Interviewer: The target is a DDE-type integrase/transposase/recombinase from Burkholderia: MPDEKRSFVAEHAGSIWYGDVLHGPTLLLNGRRRKVYLVSLMDDASRLIAHSAFCLSENALEIEGVLKQALMRRGIPGKLVVDNGSAYRSATLQGICARLGIRLVHCQPYQPTSKGKLERWHRTLRSLFLAELDTTHIRELGDLNARLWAWIETIYHQSRHSALGEHTPLSRYQQ

The starting binder is a nanobody: EVQLVESGGGLVQAGGSLRLSCVASGINSDLIFVAWYRQPPGNERDWVATILFDDTDYADSVKGRFTVSRDNAKNTLYLQMNSLEPEDTATYYCWDQLRNIWGQGTLVTVSS

Co-folded model of the target and the binder:
């Protein structure tokens, strides 16, 4: 029973991105209690985070912003897989994908494709980033995101993963 | 088929300005995802600036000094470079990321 149907190129980084949102903590930002949401795009093959940002909502505008940053930093994927939420069905998101040749796919609720990878990403972020975060020194969203981005690039992308055959997300993405 | 041709490079004194142009030919649609990169002598190619639709972004080293813009009527991408420093010396390339096409480059030399 062969499991080698796909070419090596088809399994490489940049082919498929998955999008998901983590409900984050409530923080005191600019003097107000604000729930933050982590909007993330992950490369399926490498587990590299194409982009991720804390946002003050999970609306379509926030998702479009994260997608544009991911595109600028990592290039154009062949496919973007997201859930069926209304924020992912915006005309603007569909237009971006159509004009760039990205196949936009909406996951069914019971499709278990890369859900485990996203759940592990969120668990890692909670246990290694959020758990170590000194919230008394976070006064605005921009500072939170600057810390997130530094952690992603210096810690997460440089960490080995057993599922990647001892590669880091970055080293696998660069293959 | 599709080609990108950069121009406007040259020798300039530190503190000076240059405007680079990148003209696309053989395209039948707008330049929607385009970028400037530069390759300093003996180094790897570094990102400079990107236009994605109506959004722009810049490398930290050039923010406030460089401005990227586009004229779709002329199929031309521009890079306005002000307050040039010797560290800006490089061959500058334009890149159509959607079509994955690079120009041949234009050399910018900034003397101290």
């Amino acid at each position: 029973m062969p499991d080698e149907k796909r070419s090596f190129v088809a399994e490489h980084a940049g082919s498929i991105w998955y999008g998901d949102v983590l409900h984050g903590p409530t923080l005191l930002l600019n003097g107000r209690r604000r729930k933050v949401y982590l909007v993330s795009l992950m490369d399926d093959a490498s587990r590299l985070i194409a982009h991720s940002a804390f946002c003050l909502s999970e609306n379509a505008l926030e998702i479009e912003g994260v997608l544009k940053q991911a595109l600028m930093r990592r290039g154009i994927p062949g496919k973007l897989v997201v859930d069926n939420g209304s924020a992912y069905r915006s005309a603007t998101l569909q237009g971006i994908c159509a004009r760039l040749g990205i196949r936009l796919v909406h996951c069914q609720p019971y499709q278990p494709t890369s859900k485990g990878k996203l759940e592990r990403w969120h668990r890692t972020l909670r246990s290694l980033f959020l758990a170590e975060l000194d919230t008394t020194h976070i006064r605005e969203l921009g500072d939170l995101n600057a810390r997130l981005w530094a952690w992603i690039e210096t810690i997460y992308h440089q960490s080995r993963h057993s599922a990647l055959g001892e590669h880091t997300p970055l080293s696998r993405y660069q293959q | 088929e599709v080609q990108l041709v950069e121009s406007g490079g040259g020798l300039v004194q530190a503190g000076g300005s240059l405007r680079l142009s990148c003209v696309a030919s053989g395209i039948n649609s707008d330049l929607i995802f385009v970028a400037w990169y530069r390759q300093p002598p003996g180094n790897e190619r570094d990102w400079v600036a990107t236009i994605l639709f109506d959004d722009t972004d810049y490398a930290d080293s050039v923010k406030g000094r460089f401005t990227v813009s586009r004229d779709n009527a002329k199929n031309t991408l521009y890079l306005q470079m002000n307050s040039l420093e010797p560290e800006d010396t490089a061959t500058y390339y334009c890149w159509d990321q959607l079509r994955n096409i690079w120009g041949q480059g234009t050399l910018v030399t900034v003397s101290s």

Where do they meet?

Designer: Every structure and outcome here is computed rather than measured. Numbering runs sequentially along each chain, not by an antibody scheme. The site centres on a hydrophobic target patch: Leu71, Met72, Ile96 and Leu100 in helices, and Ile76 in a loop, with Lys68 and Arg99 alongside. The binder covers it with Ile32 and Phe33 of CDR1, Thr50, Leu52, Phe53 and Asp57 of CDR2, and Leu98 of CDR3. Its Asp55 forms a salt bridge with target Lys68.

Interviewer: The first candidate puts tyrosine in place of Thr50, which rests against target Met72. What happens?

Designer: The predicted effect is strongly negative. Tyrosine still meets Met72, but the binder shifts and its Leu52 loses target Leu100. The ring is probably too bulky here.

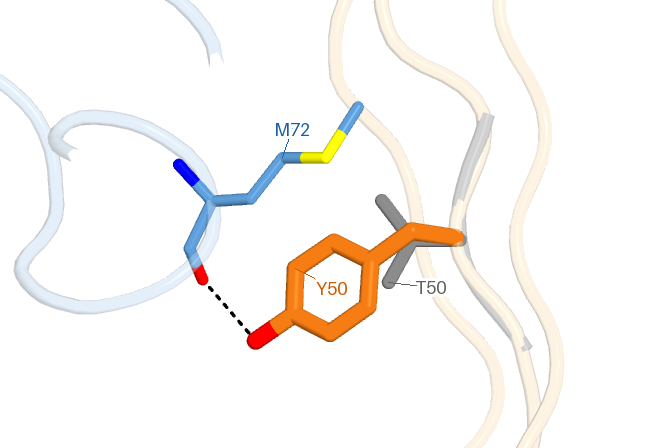
Tyrosine in place of Thr50 beside target Met72, with the old side chain gray, the new one orange and target residues blue. Here and below, any dashes link polar atoms that lie close in one sampled model; the text follows the consensus of the predictions, so the two can differ.

Interviewer: And isoleucine in place of Thr50, against that same methionine?

Designer: Here the predicted effect is positive, and this becomes the current lead. Isoleucine keeps the Met72 contact. It branches like threonine but has no hydroxyl, which likely suits a nonpolar neighbour.

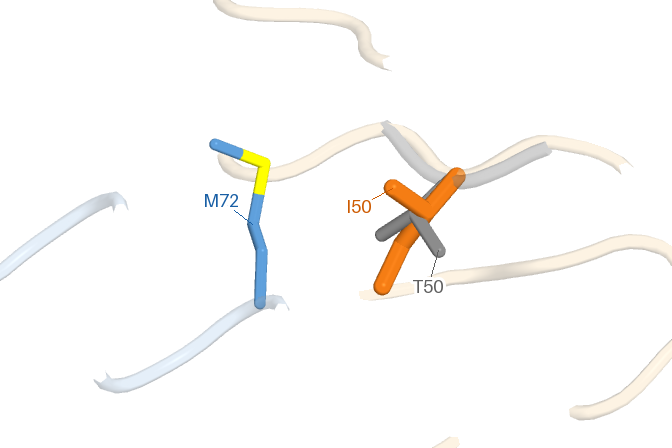
Isoleucine in place of Thr50, with target Met72.

Interviewer: Binder Gln97 only grazes target Val9, Gly75 and Ile76. What about phenylalanine in its place?

Designer: That has a strongly negative predicted effect. The binder sits differently, with the ring against target Trp149 and Ala150. The original arrangement may have no room for it.

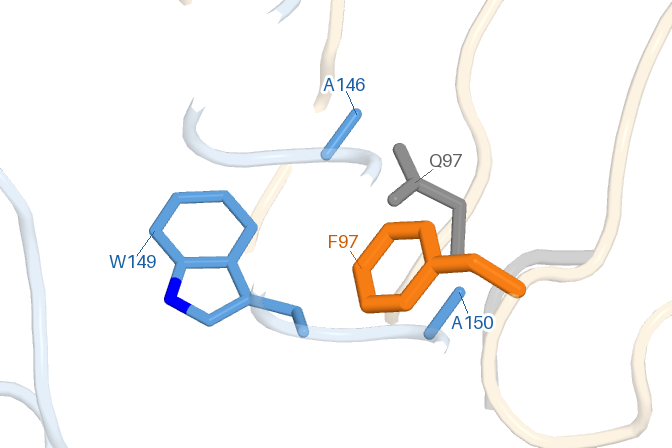
Phenylalanine in place of Gln97, with target Ala146, Trp149 and Ala150 and the old binder laid onto the new pose.

Interviewer: How about methionine in place of Phe33, which touches target Leu71, Met72, Ile76 and Leu100?

Designer: The predicted effect is negative. Methionine keeps only Leu71 and Ile76, and binder Ile32 also loses target Leu100. A broad ring seems to span this patch better than a slender chain.

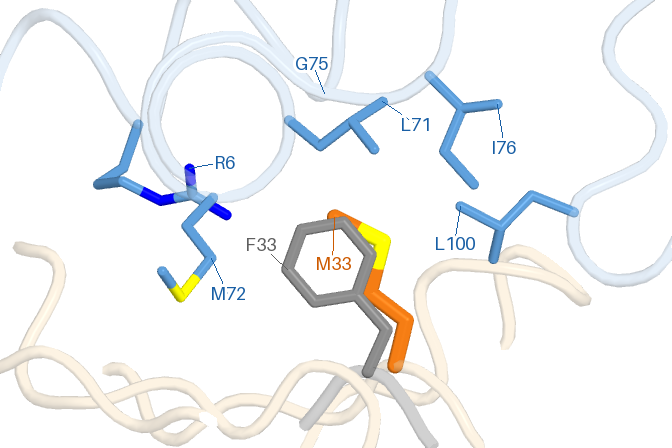
Methionine in place of Phe33, among target residues including Leu71, Met72, Ile76 and Leu100.

Interviewer: Take valine in place of Ile32 with asparagine in place of Leu98. Both old residues touch target Leu100, and Ile32 also meets Arg99.

Designer: Together their predicted effect is negative. Valine hardly reaches either partner, asparagine stays against Leu100, and binder Leu52 loses that contact. Thinner hydrophobic cover may be the cause, but neither change can be singled out.

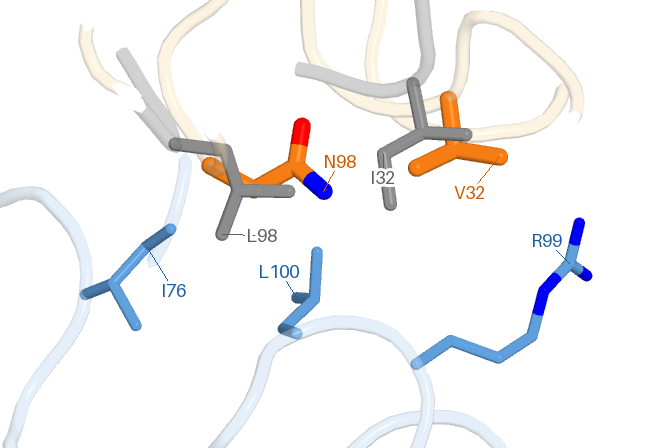
Valine in place of Ile32 and asparagine in place of Leu98, with target Ile76, Arg99 and Leu100.

Interviewer: Suppose valine in place of Ile32, by target Arg99 and Leu100, comes with serine in place of Ile50, which lies on target Met72.

Designer: The predicted effect is negative, and by a wide margin. The binder cannot be placed reliably, so there are no contacts to explain it. Both changes remove nonpolar surface, which may matter.

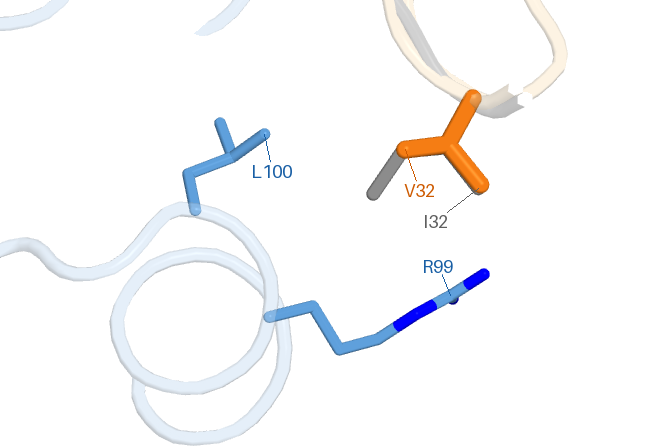
Valine in place of Ile32, laid onto the earlier design's pose, with target Arg99 and Leu100.

Interviewer: What of tryptophan in place of Asn100, a binder CDR3 residue that just brushes target Ala10?

Designer: The predicted effect is about neutral, so the current lead stays. The binder shifts, tryptophan lies against target Glu11, and binder Gln97 settles onto target Ile76. Added contacts evidently need not bring a gain.

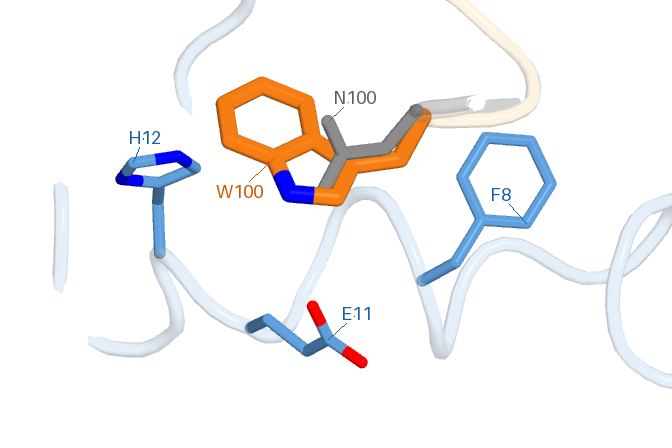
Tryptophan in place of Asn100, with target Phe8, Glu11 and His12.

Interviewer: Now threonine in place of Ile32 and leucine in place of Phe53. Both originals contact target Arg99 and Leu100, and Phe53 adds Ile96.

Designer: This pair has a large negative predicted effect. Threonine only skims its partners, leucine misses Leu100, and binder Phe33 loses target Leu71, Met72 and Leu100. The smaller side chains, separately or together, seem to loosen the neighbouring packing too.

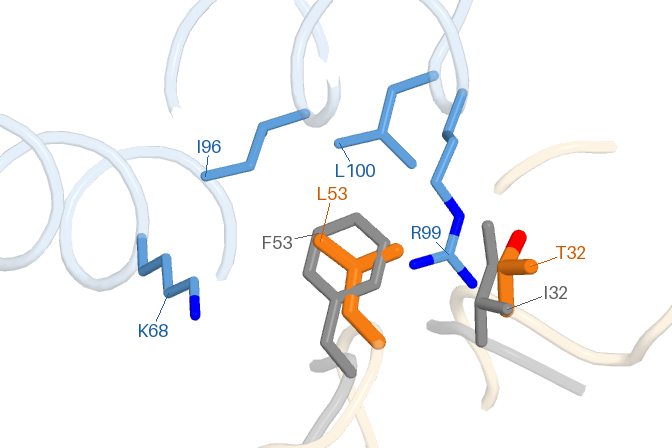
Threonine in place of Ile32 and leucine in place of Phe53, with target Lys68, Ile96, Arg99 and Leu100.

Interviewer: And valine in place of Leu52, which reaches target Lys68, Leu71, Met72 and Leu100?

Designer: Its predicted effect is strongly negative. Valine retains only Met72, the binder moves, and its Phe33 comes off that methionine. Valine is probably too short to bridge these residues.

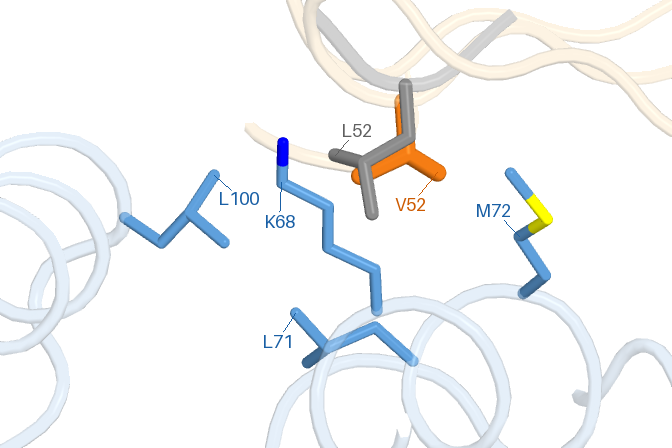
Valine in place of Leu52, with target Lys68, Leu71, Met72 and Leu100.

Interviewer: Next come alanine in place of Ser29, which has no steady target contact, and lysine in place of Asn100, which lightly touches target Ala10.

Designer: The predicted effect is positive, and both changes join Ile50 in the current lead. Lysine lies against target Glu11 and forms a salt bridge with it. Elsewhere, binder Tyr37 meets target Phe8, binder Asp57 pairs with target Arg6, and binder Gln97 hydrogen bonds to Glu11. Alanine makes no lasting contact, so the lysine's charge is a plausible explanation, though neither change is tested alone.

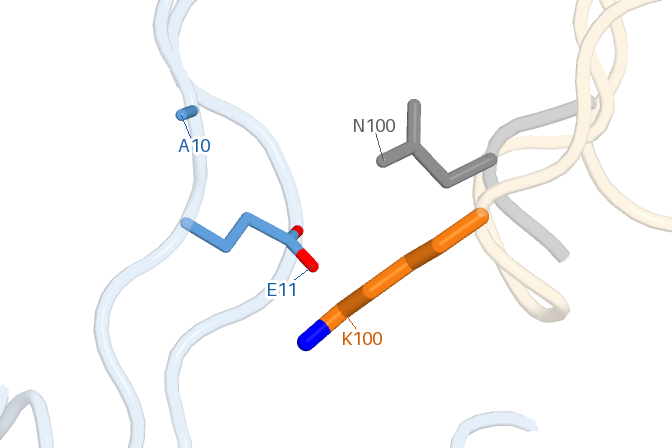
Lysine in place of Asn100, with target Ala10 and Glu11.

Interviewer: What about tyrosine in place of Asp57, now in a salt bridge with target Arg6?

Designer: A strongly negative effect is predicted. Tyrosine rests on target Met72, while binder Phe33 and Leu52 lose it and binder Trp47 loses Arg6. The ring gives up the charge pair and may displace its neighbours.

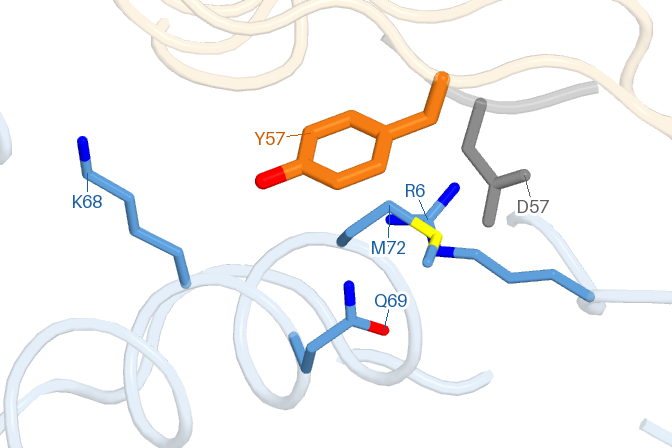
Tyrosine in place of Asp57, with target Arg6, Lys68, Gln69 and Met72.

Interviewer: Consider valine in place of Asp57, that Arg6 partner, plus arginine in place of Gln97, which hydrogen bonds to target Glu11 and touches Ile76.

Designer: Their combined predicted effect is negative. Valine meets target Met72, while arginine forms a salt bridge with Glu11 and a hydrogen bond to the Met72 backbone. The binder shifts and its Phe53 loses target Leu100. The new bonds apparently do not repay that loss and the missing Arg6 bridge.

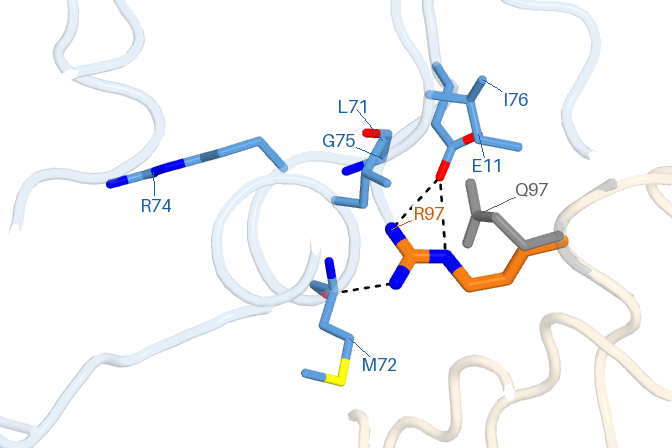
Arginine in place of Gln97, among target residues including Glu11, Met72 and Ile76.

Interviewer: How does methionine fare in place of Leu52, amid target Lys68, Leu71, Met72 and Leu100?

Designer: The predicted effect is negative. Methionine keeps all but Leu100, and binder Ile32 loses target Arg99. Taken with the valine result, this suggests that leucine's shape matters as well as its reach.

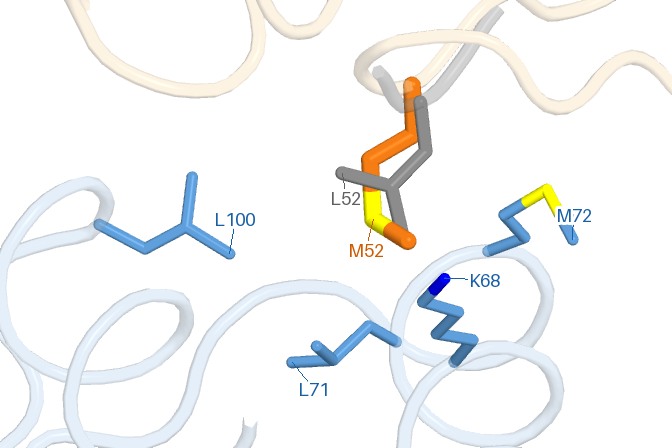
Methionine in place of Leu52, with target Lys68, Leu71, Met72 and Leu100.

Interviewer: And isoleucine in place of Leu52, in that same cluster, with lysine in place of Phe53, which covers target Ile96, Arg99 and Leu100?

Designer: For this candidate the predicted effect is strongly negative. No dependable arrangement emerges, so any reason is tentative. Lysine would bring positive charge near Arg99, and isoleucine's different branching might fit poorly.

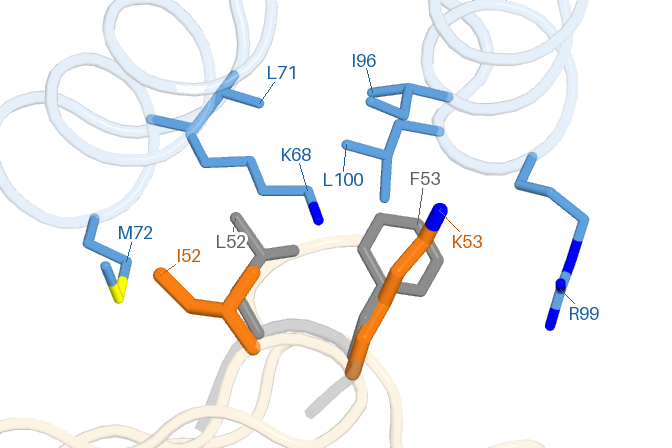
Isoleucine in place of Leu52 and lysine in place of Phe53, laid onto the earlier design's pose, with target Lys68, Leu71, Met72, Ile96, Arg99 and Leu100.

Interviewer: What about leucine in place of Phe33 with methionine in place of Leu52? The originals share target Leu71, Met72 and Leu100, with Phe33 also on Ile76 and Leu52 on Lys68.

Designer: The predicted effect is large and negative. Leucine holds only Ile76, methionine misses Leu100, and binder Phe53 loses Leu100 too. The drop exceeds that for this methionine alone, which again suggests that the ring at 33 matters.

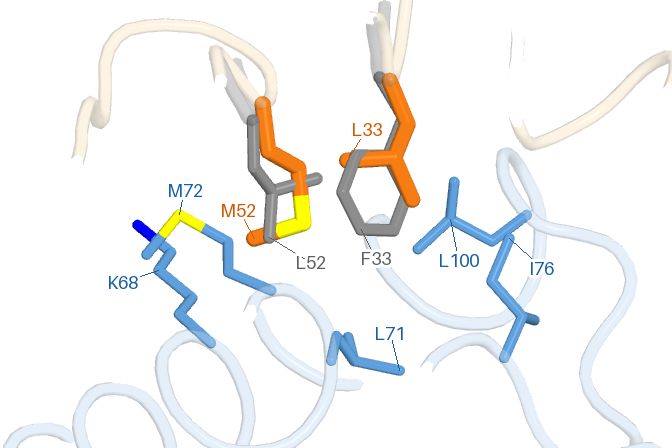
Leucine in place of Phe33 and methionine in place of Leu52, with target Lys68, Leu71, Met72, Ile76 and Leu100.

Interviewer: And tyrosine in place of Gln97, the partner of target Glu11 and Ile76?

Designer: That change has a strongly negative predicted effect. Tyrosine lies on target Gly75 without the Glu11 hydrogen bond, and binder Tyr37 and Trp102 both lose target Phe8. As with phenylalanine, a rigid ring seems to fit badly here.

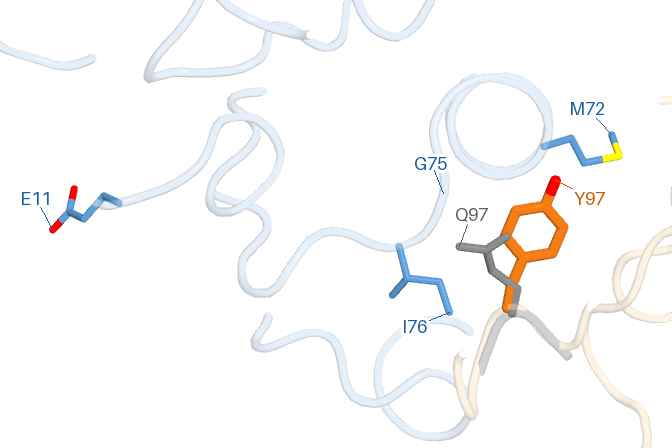
Tyrosine in place of Gln97, with target Glu11, Met72, Gly75 and Ile76.

Interviewer: Which design comes out best overall?

Designer: The one with alanine in place of Ser29, isoleucine in place of Thr50 and lysine in place of Asn100. Relative to the start, the predicted effect is strongly positive, and the interface is modelled with confidence. Its sequence is: EVQLVESGGGLVQAGGSLRLSCVASGINADLIFVAWYRQPPGNERDWVAIILFDDTDYADSVKGRFTVSRDNAKNTLYLQMNSLEPEDTATYYCWDQLRKIWGQGTLVTVSS

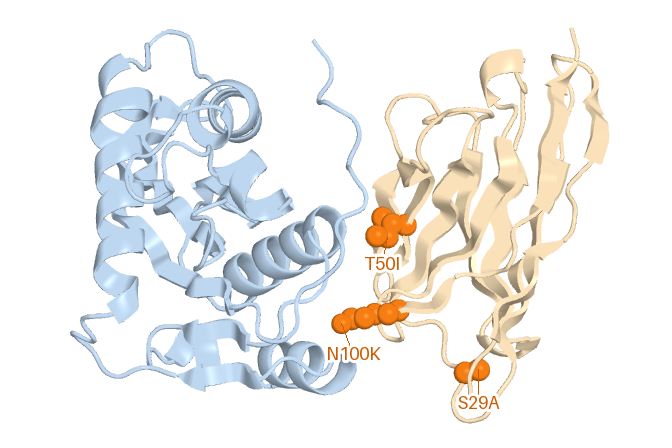
The whole final complex, with the target pale blue, the binder pale orange and side chains that differ from the start as orange spheres.

Interviewer: So what does this target want from a binder?

Designer: The predictions favor a closely fitted hydrophobic centre. Binder Phe33 and Leu52 span target Leu71, Met72 and Leu100, and a medium-sized nonpolar residue at 50 meets Met72. Binder Ile32, Phe53 and Leu98 cover the area around target Arg99 and Leu100, though the evidence for them comes only from paired changes.

Around that centre, they favor complementary polar groups: binder Asp55 and Asp57 opposite target Lys68 and Arg6, and binder Gln97 and Lys100 opposite target Glu11. The binder's Tyr37, Trp95 and Trp102 add aromatic packing against target Phe8. The predictions argue against aromatic rings at 50, 57 or 97, against giving up the ring at 33, and against shortening or reshaping Leu52.